# Shaping a minibinder against a DUF4136 protein

A single phenylalanine sits among the polar and aliphatic side chains of a largely helical site on the target, a DUF4136 domain-containing protein from a Saprospiraceae bacterium. Every structure and binding effect described here was computed, and none was measured.

Target sequence: MKYFGFIVLFLFSFSCKTQQLPPDQYKDAQISFGSGGGFSGEYHEYTLLDDGRLFQKNRDGQSYTFLKKLNTSTTTQLFQNIKTFGIDSYKYNEPQNLYYFLSYSTPNTTNKIVWSGQPENKLSTINSMYKLLVTHTKISTK

Starting 73-residue binder: MSLAEFLAALKDLEINLGKFVQQIKDAKKEILEQTGGNPSEEDQALFASEKEFAQLYKNFEKQYDDIVEDYNQ

Co-folded model of the target and the binder:
């Protein structure tokens, strides 16, 4: 049964490559977002990996807390929004007292957008994407 | 870029804009369930975005249809 041997070998090969790496070692695309500054001086950073895992970056700046795993459809749509709105290429870095950020990264490239206040035009779209991402950090899994 | 390629790209953008509106609607539903109908001010700003993008989606859909109609005349 030569075809049976190929199937078994194929399945075995798939099981060997699915190690779940943390955000700082991740080999595919990720979205980072959050806020900083303001009167409190608080900094909040979250990272969504394209495998659906959502993390909060801890105060030590070196470790992460796992929050939840989003379903594949939701994850795919959120990453598609990066392309739809050109978030991977739009250049804007204007922090004020209270600022927000949204970043798209691969192992080879990073684009980070930083804005404040009441954004207009393209930034209004980016701010809406930011708010949508933030809701996923607040919606509890059942 | 050919006319056919341009129209396909325009339709793709329309479809993805509609999907973005749906993502906001789904988040709004979850927020209202979790807050018992008491969304925060930040949540309400997201809700306002739904109306804005829903209108933008409808305007984009009409612009596409008008272009196709003009081509067929």
């Amino acid at each position: 049964m030569k075809y049976f041997g190929f199937i078994v070998l194929f399945l075995f090969s798939f099981s060997c490559k699915t190690q779940q790496l943390p955000p700082d070692q991740y080999k595919d695309a990720q979205i980072s977002f959050g806020s900083g500054g303001g009167f409190s001086g608080e900094y909040h950073e979250y990272t969504l990996l394209d495998d659906g895992r959502l993390f909060q970056k801890n105060r030590d700046g070196q470790s992460y807390t796992f929050l939840k795993k989003l379903n594949t459809s939701t994850t795919t749509q959120l990453f598609q929004n990066i392309k739809t709105f050109g978030i991977d290429s739009y250049k804007y870095n204007e922090p004020q007292n209270l600022y927000y950020f949204l970043s798209y990264s691969t192992p080879n490239t990073t684009n980070k957008i930083v804005w404040s206040g009441q954004p207009e035009n393209k930034l209004s779209t980016i701010n809406s994407m930011y708010k949508l991402l933030v809701t996923h950090t607040k919606i509890s899994t059942k | 870029m050919s006319l056919a390629e341009f129209l396909a790209a325009l339709k793709d953008l329309e479809i993805n804009l509609g999907k973005f509106v749906q993502q906001i609607k789904d988040a709004k539903k979850e927020i209202l369930e979790q807050t018992g109908g008491n969304p925060s001010e930040e949540d309400q700003a997201l809700f306002a975005s739904e109306k804005e993008f829903a209108q933008l989606y409808k305007n984009f859909e009409k612009q596409y249809d008008d272009i196709v109609e003009d081509y067929n005349q």

At the start, the binder's first helix ran along the site. Its F20 rested against the target's N81, F85, S128, M129 and L132, and its Q23 hydrogen-bonded to the target's N81. The second helix met target residue K131, and the third met T125 and S128.

Each step changed binder residues in the working design, the best one so far, and was compared with it.

## Step 1: Q34A and F53W

With Q34A and F53W, predicted affinity was lower. On the first helix, Q34 had touched the target's I139 and hydrogen-bonded to the backbone of S140, and alanine did neither. On the third, W53 added contact with the target's F85 and a hydrogen bond to S128. These gains may not have covered the loss at the target's loop, and the starting design stayed.

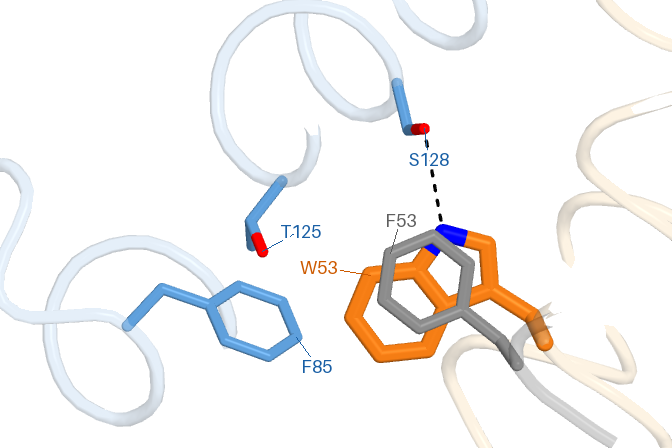
F53W beside target residues F85, T125 and S128, with the old side chain gray, the new one orange and the target's residues blue. In every panel, a dashed line is a polar contact in that particular model; the text follows the consensus of the predictions, so the two can differ.

## Step 2: L13T and F20K

L13T with F20K underperformed in silico and was discarded. The binder took a different pose, in which T13 hydrogen-bonded to the target's N81 and K20 had no lasting partner. A charged, flexible lysine was probably a poor substitute for a ring lying against the target's F85, M129 and L132.

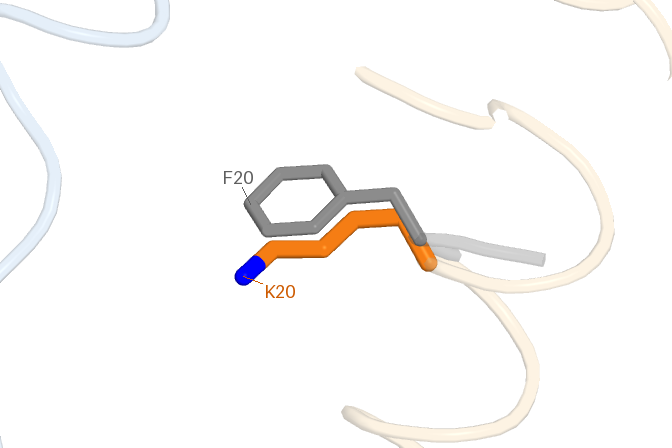
F20K, with the old binder laid onto the new pose and no target residue near enough to draw.

## Step 3: F20Y and E30D

F20Y and E30D were expected to hurt greatly and were dropped. Tyrosine added a hydroxyl to the central ring, while aspartate shortened a first-helix side chain that had touched the target's I139. The binder could not be placed reliably, so contacts could not explain the result.

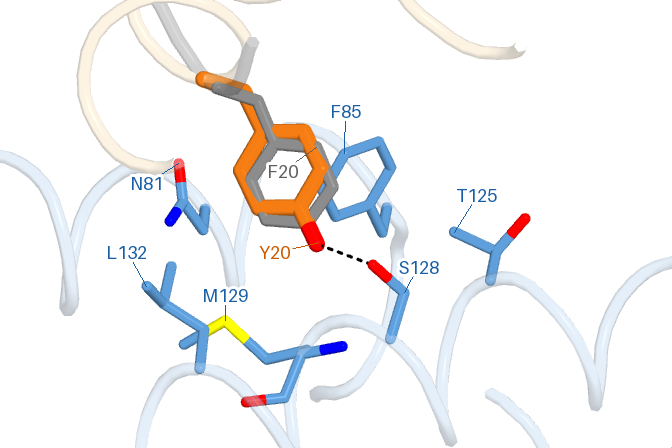
F20Y with target residues N81, F85, T125, S128, M129 and L132.

## Step 4: F20H and E52T

After F20H and E52T, predicted affinity was far lower, and neither was kept. Again no trustworthy pose emerged. E52, on the third helix, had only grazed the target's S124, so the smaller, more polar ring at position 20 was the likelier cause.

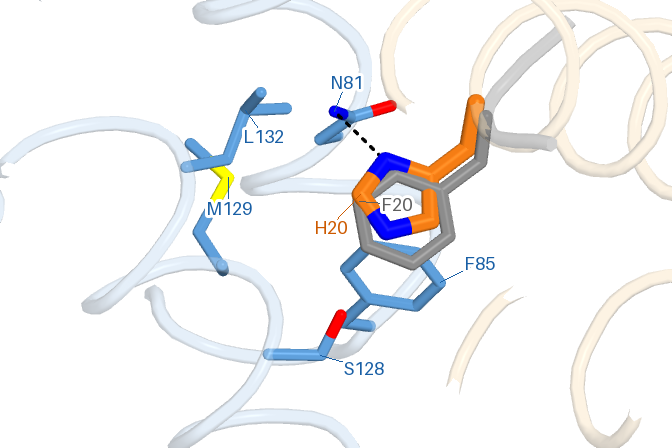
F20H with target residues N81, F85, S128, M129 and L132.

## Step 5: I31L and I67M

I31L with I67M strongly outperformed in silico and became the working design. On the first helix, I31 had touched the target's T135, and leucine also reached K138 and I139. Nearby, binder A27 met T135, and binder Q34 gained a hydrogen bond to the K138 backbone. Leucine branches farther from the backbone than isoleucine, which may have seated this end of the helix better. Position 67 stayed off the interface, though an indirect contribution was possible.

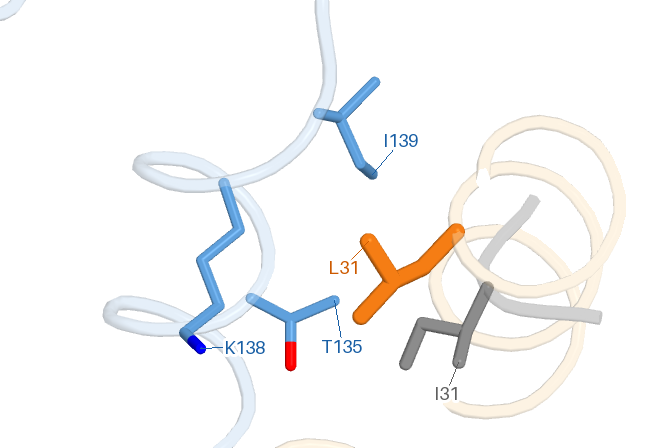
I31L with target residues T135, K138 and I139.

## Step 6: F20G and F53Y

F20G and F53Y gave what was expected to be a much weaker binder, so the working design stood. No pose was dependable. Glycine removed the central side chain altogether and tends to destabilize helices, which plausibly mattered more than a hydroxyl added at position 53.

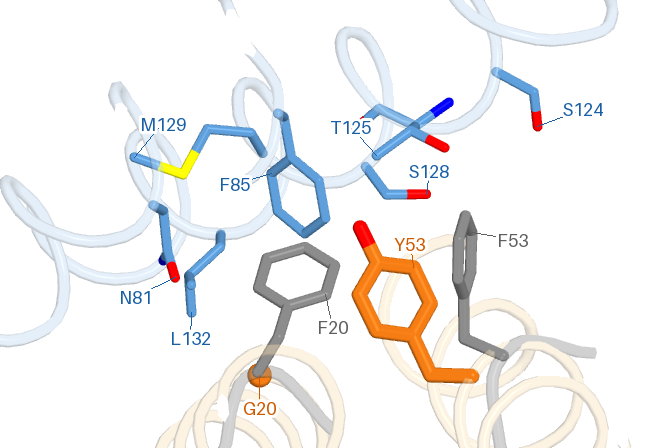
F20G and F53Y, laid onto the earlier design's pose, with target residues including F85, T125, S128 and L132.

## Step 7: F20Q and L46E

With F20Q and L46E, the modelled interface deteriorated sharply, and both were rejected. Q20 still touched the target's N81 and F85 but lost S128, M129 and L132. On the second helix, L46 had lain against the target's K131, V134, T135 and K138, whereas glutamate kept only V134. The pose shifted, perhaps because both changes removed nonpolar surface.

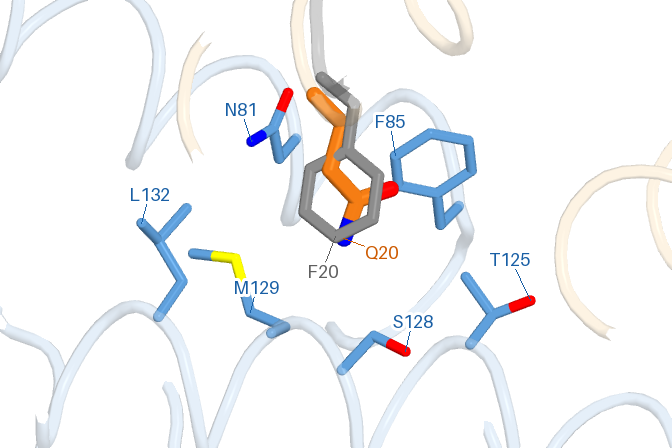
F20Q with target residues N81, F85, T125, S128, M129 and L132.

## Step 8: N16Q and V21I

N16Q and V21I, both on the first helix, were expected to help and were carried forward. N16 had touched the target's T84. Glutamine, one methylene longer, also met Q80 and hydrogen-bonded to Q77, a plausible source of the gain, since position 21 did not engage the target. Binder Q23 gained a hydrogen bond to the target's T74 backbone, although binder L17 lost its contact with F85.

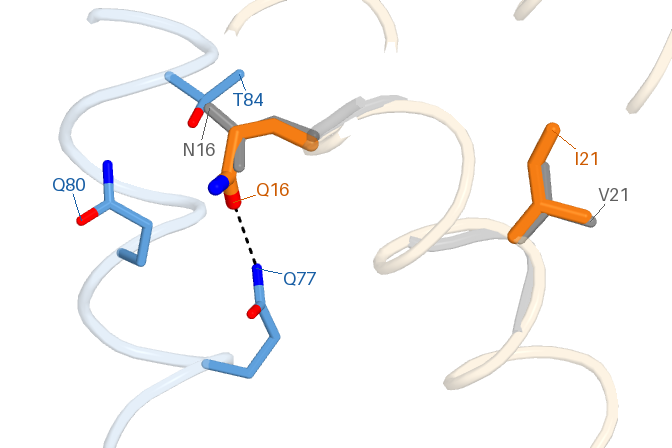
N16Q and V21I with target residues Q77, Q80 and T84.

## Step 9: F20N and D43W

Predicted affinity for F20N with D43W was much lower, and the pair was set aside. N20 hydrogen-bonded to the target's N81 but gave up the ring's broad packing. On the second helix, D43 had formed a salt bridge with the target's K138, while tryptophan found no partner. The pose moved, and either loss could have contributed.

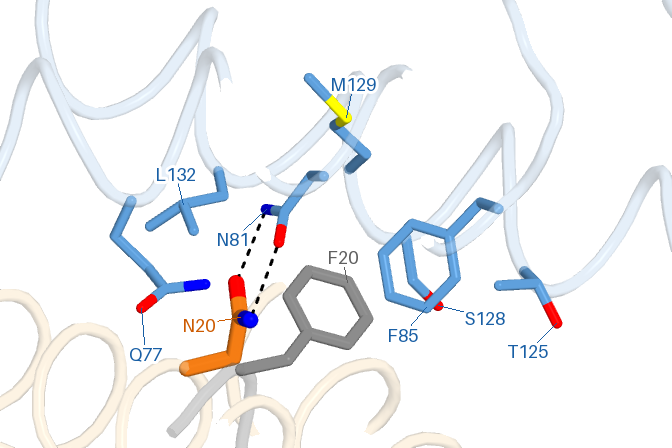
F20N with target residues Q77, N81, F85, T125, S128, M129 and L132.

## Step 10: D43E and N59D

D43E and N59D underperformed by a wide margin in silico and were not retained. E43 kept its charge but only brushed the target's K138. On the third helix, N59 had hydrogen-bonded to the target's S124, T125 and N121 backbone, and aspartate lost these bonds. Side-chain length at 43 and the amide's ability to donate hydrogen bonds at 59 may both have mattered.

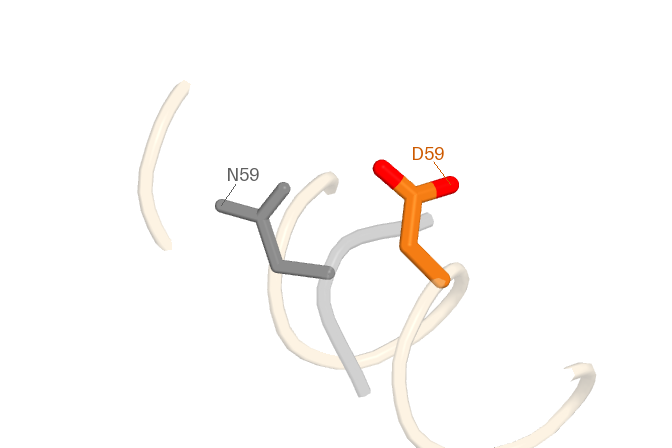
N59D, with the old binder laid onto the new pose and no target residue near enough to draw.

## Step 11: L17F and D65N

With L17F and D65N, the modelled interface improved, and both joined the working design. L17 had no longer been making consistent contact, but phenylalanine reached the target's F85. Packing between the aromatic rings was a reasonable explanation. Position 65, on the third helix, did not touch the target, and its share was not tested separately.

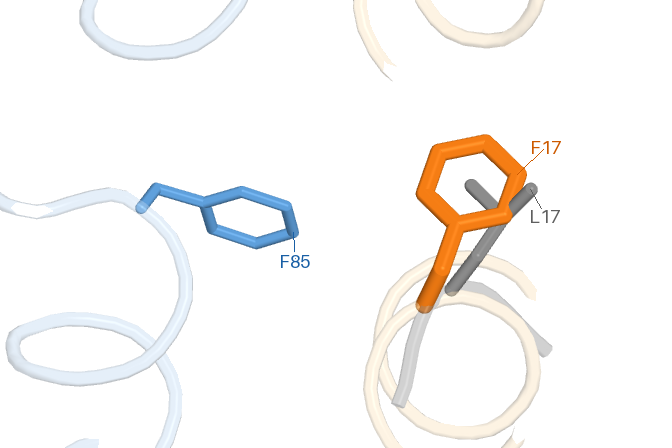
L17F with target residue F85.

## Step 12: Q16N and L31D

Q16N and L31D were expected to hurt severely and were discarded. Returning to asparagine lost the hydrogen bond to the target's Q77. Aspartate lost leucine's contacts with the target's T135 and K138, and the pose shifted. Despite the nearby lysine, position 31 seemed to need nonpolar bulk more than negative charge.

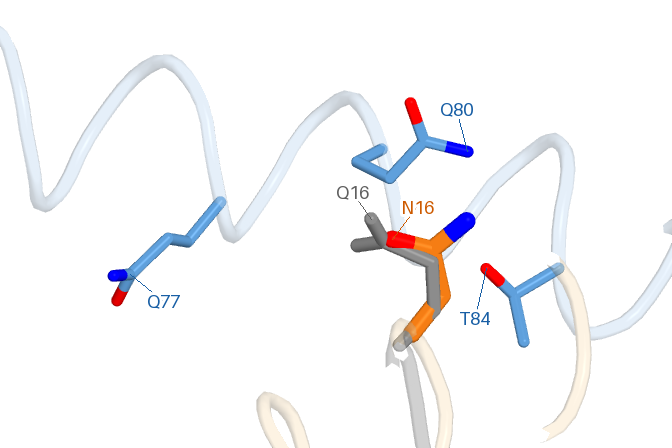
Q16N with target residues Q77, Q80 and T84.

## Step 13: Q23Y and L31Y

Q23Y with L31Y was expected to be a far weaker binder and went no further. Q23 had hydrogen-bonded to the target's N81 and T74 backbone while touching Q77, L78 and L132. Large rings may have crowded either this spot or the one beside T135, but without a credible pose that remained a guess.

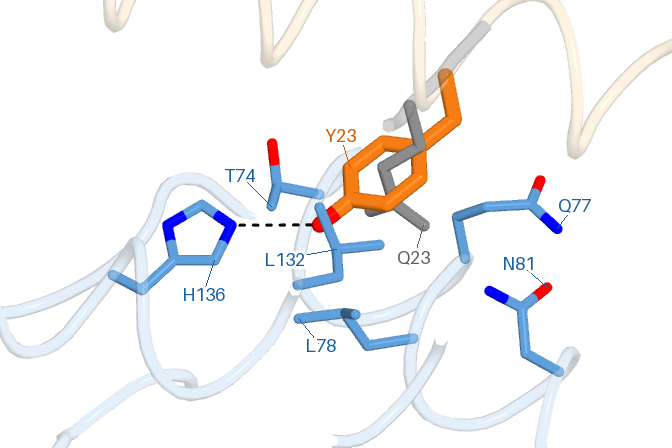
Q23Y with target residues T74, Q77, L78, N81, L132 and H136.

## Step 14: L7E and Q63M

L7E and Q63M left predicted affinity about the same, so the working design stayed. Position 7 lay away from the target. On the third helix, Q63 had hydrogen-bonded to the target's T84 backbone, and methionine leaned on F85 instead, possibly an even trade.

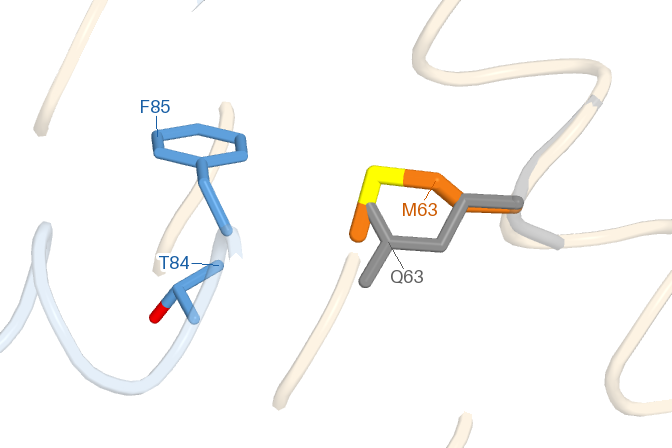
Q63M with target residues T84 and F85.

## Step 15: F20Y and E52Y

With F20Y and E52Y, the modelled interface deteriorated greatly, and neither was adopted. Y20 kept the phenylalanine's contacts and added hydrogen bonds to the target's S128 and M129 backbone. E52 had by now formed a salt bridge with the target's K131, which tyrosine exchanged for contact with S124. That loss may have contributed, as may binder Q23 losing its bond to the target's T74.

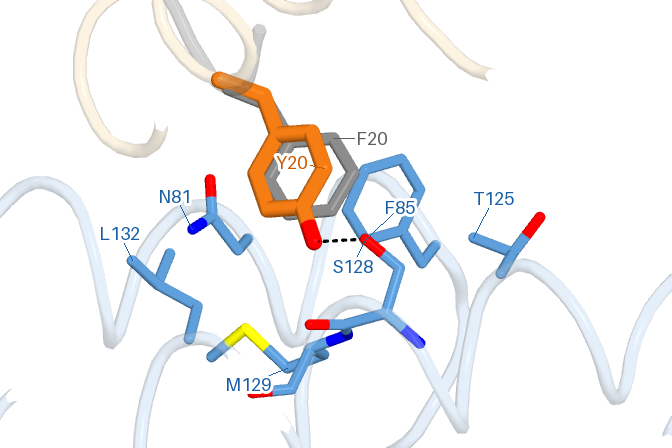
F20Y with target residues N81, F85, T125, S128, M129 and L132.

## Step 16: F20Y and L46N

F20Y with L46N performed about as well in silico as the working design, which remained in place. Y20 kept most of the ring's packing and hydrogen-bonded to the target's backbone at T125 and M129. N46 still touched the target's K131 and V134 but lost K138. Tyrosine could therefore be accommodated, suggesting that the accompanying changes mattered in steps 3 and 15.

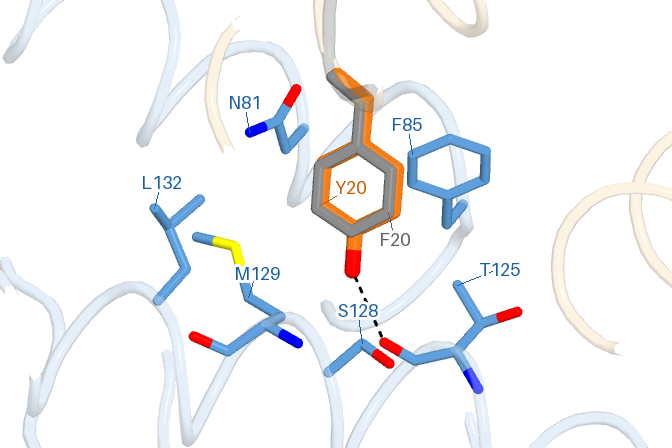
F20Y with target residues N81, F85, T125, S128, M129 and L132.

## Step 17: E30Y and Q55Y

After E30Y and Q55Y, predicted affinity was far lower, and both were dropped. Y30 lay against the target's T135 instead of I139, and binder Q34 lost I139 and its hydrogen bonds to the K138 and S140 backbones. The ring may have disturbed this loop attachment. On the third helix, Q55 had only skimmed the target, and tyrosine made no lasting contact.

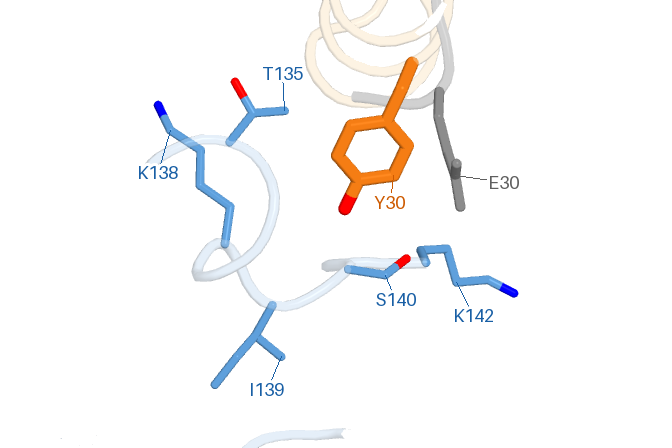
E30Y with target residues T135, K138, I139, S140 and K142.

## Step 18: F17W and I24M

F17W and I24M were expected to make little difference and were not kept. W17 retained the target's F85 and also reached T125. On the same helix, M24 rested on the target's S128, which isoleucine had only grazed. The extra contact brought no evident predicted benefit.

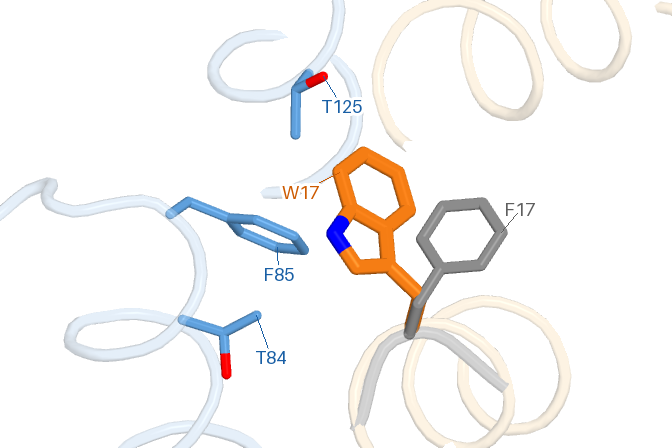
F17W with target residues T84, F85 and T125.

## Step 19: L7I and V68I

With L7I and V68I, the modelled interface was essentially unchanged, and the working design stood. Both were conservative changes, near opposite ends of the binder, at positions that engaged the target neither before nor after.

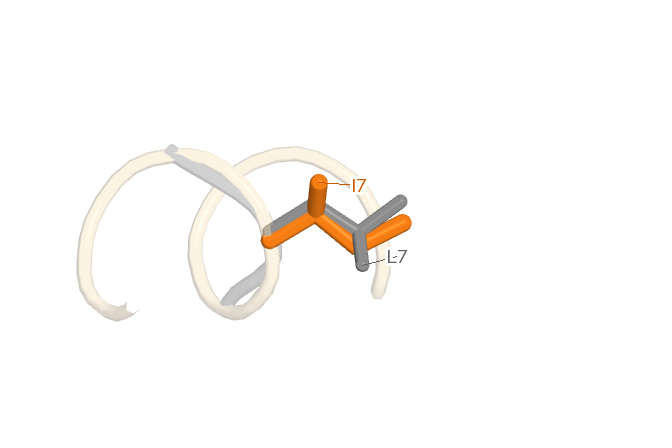
L7I, with no target residue near enough to draw.

## The final design

The best design came from step 11 and carried N16Q, L17F, V21I, I31L, D65N and I67M. It was expected to be a much stronger binder than the start, and its interface was predicted with confidence.

Final sequence: MSLAEFLAALKDLEIQFGKFIQQIKDAKKELLEQTGGNPSEEDQALFASEKEFAQLYKNFEKQYNDMVEDYNQ

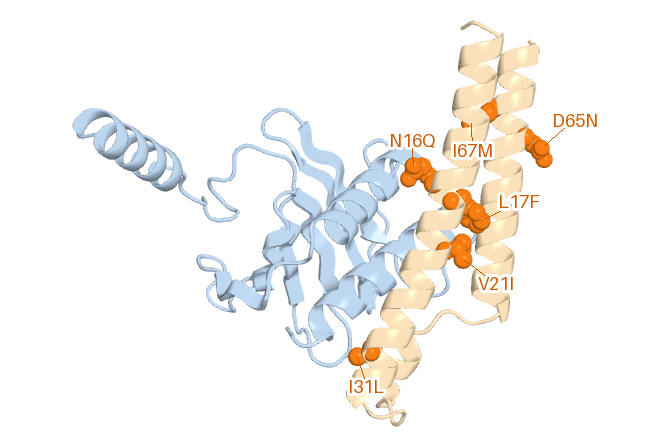
The final complex, with the target pale blue, the binder pale orange and the side chains that differ from the start as orange spheres.

## What this target wants from a binder

Because changes came in pairs, preferences at single positions were inferences. The predictions favored an aromatic ring at binder position 20, against the target's F85, M129 and L132. Phenylalanine served throughout, and tyrosine was tolerated in one pairing. They also favored an aromatic residue at 17 beside the target's F85, and leucine at 31 against T135 and K138.

Around these, the predictions favored polar side chains of suitable reach: glutamine at 16 for the target's Q77, at 23 for N81 and T74, and at 34 for the backbone of K138 and S140, with asparagine at 59 for N121, S124 and T125. Binder E42 and D43 paired with the target's K138, and E52 with K131. Binder E30 lay against I139, and L46 against K131, V134 and K138.

The predictions disfavored designs with lysine, histidine, glycine or an amide at 20, tyrosine at 23, 30 or 31, or aspartate at 31 or 59. Designs that gave up the hydrogen bonds of Q34 or the salt bridge of E52 also fared worse in silico.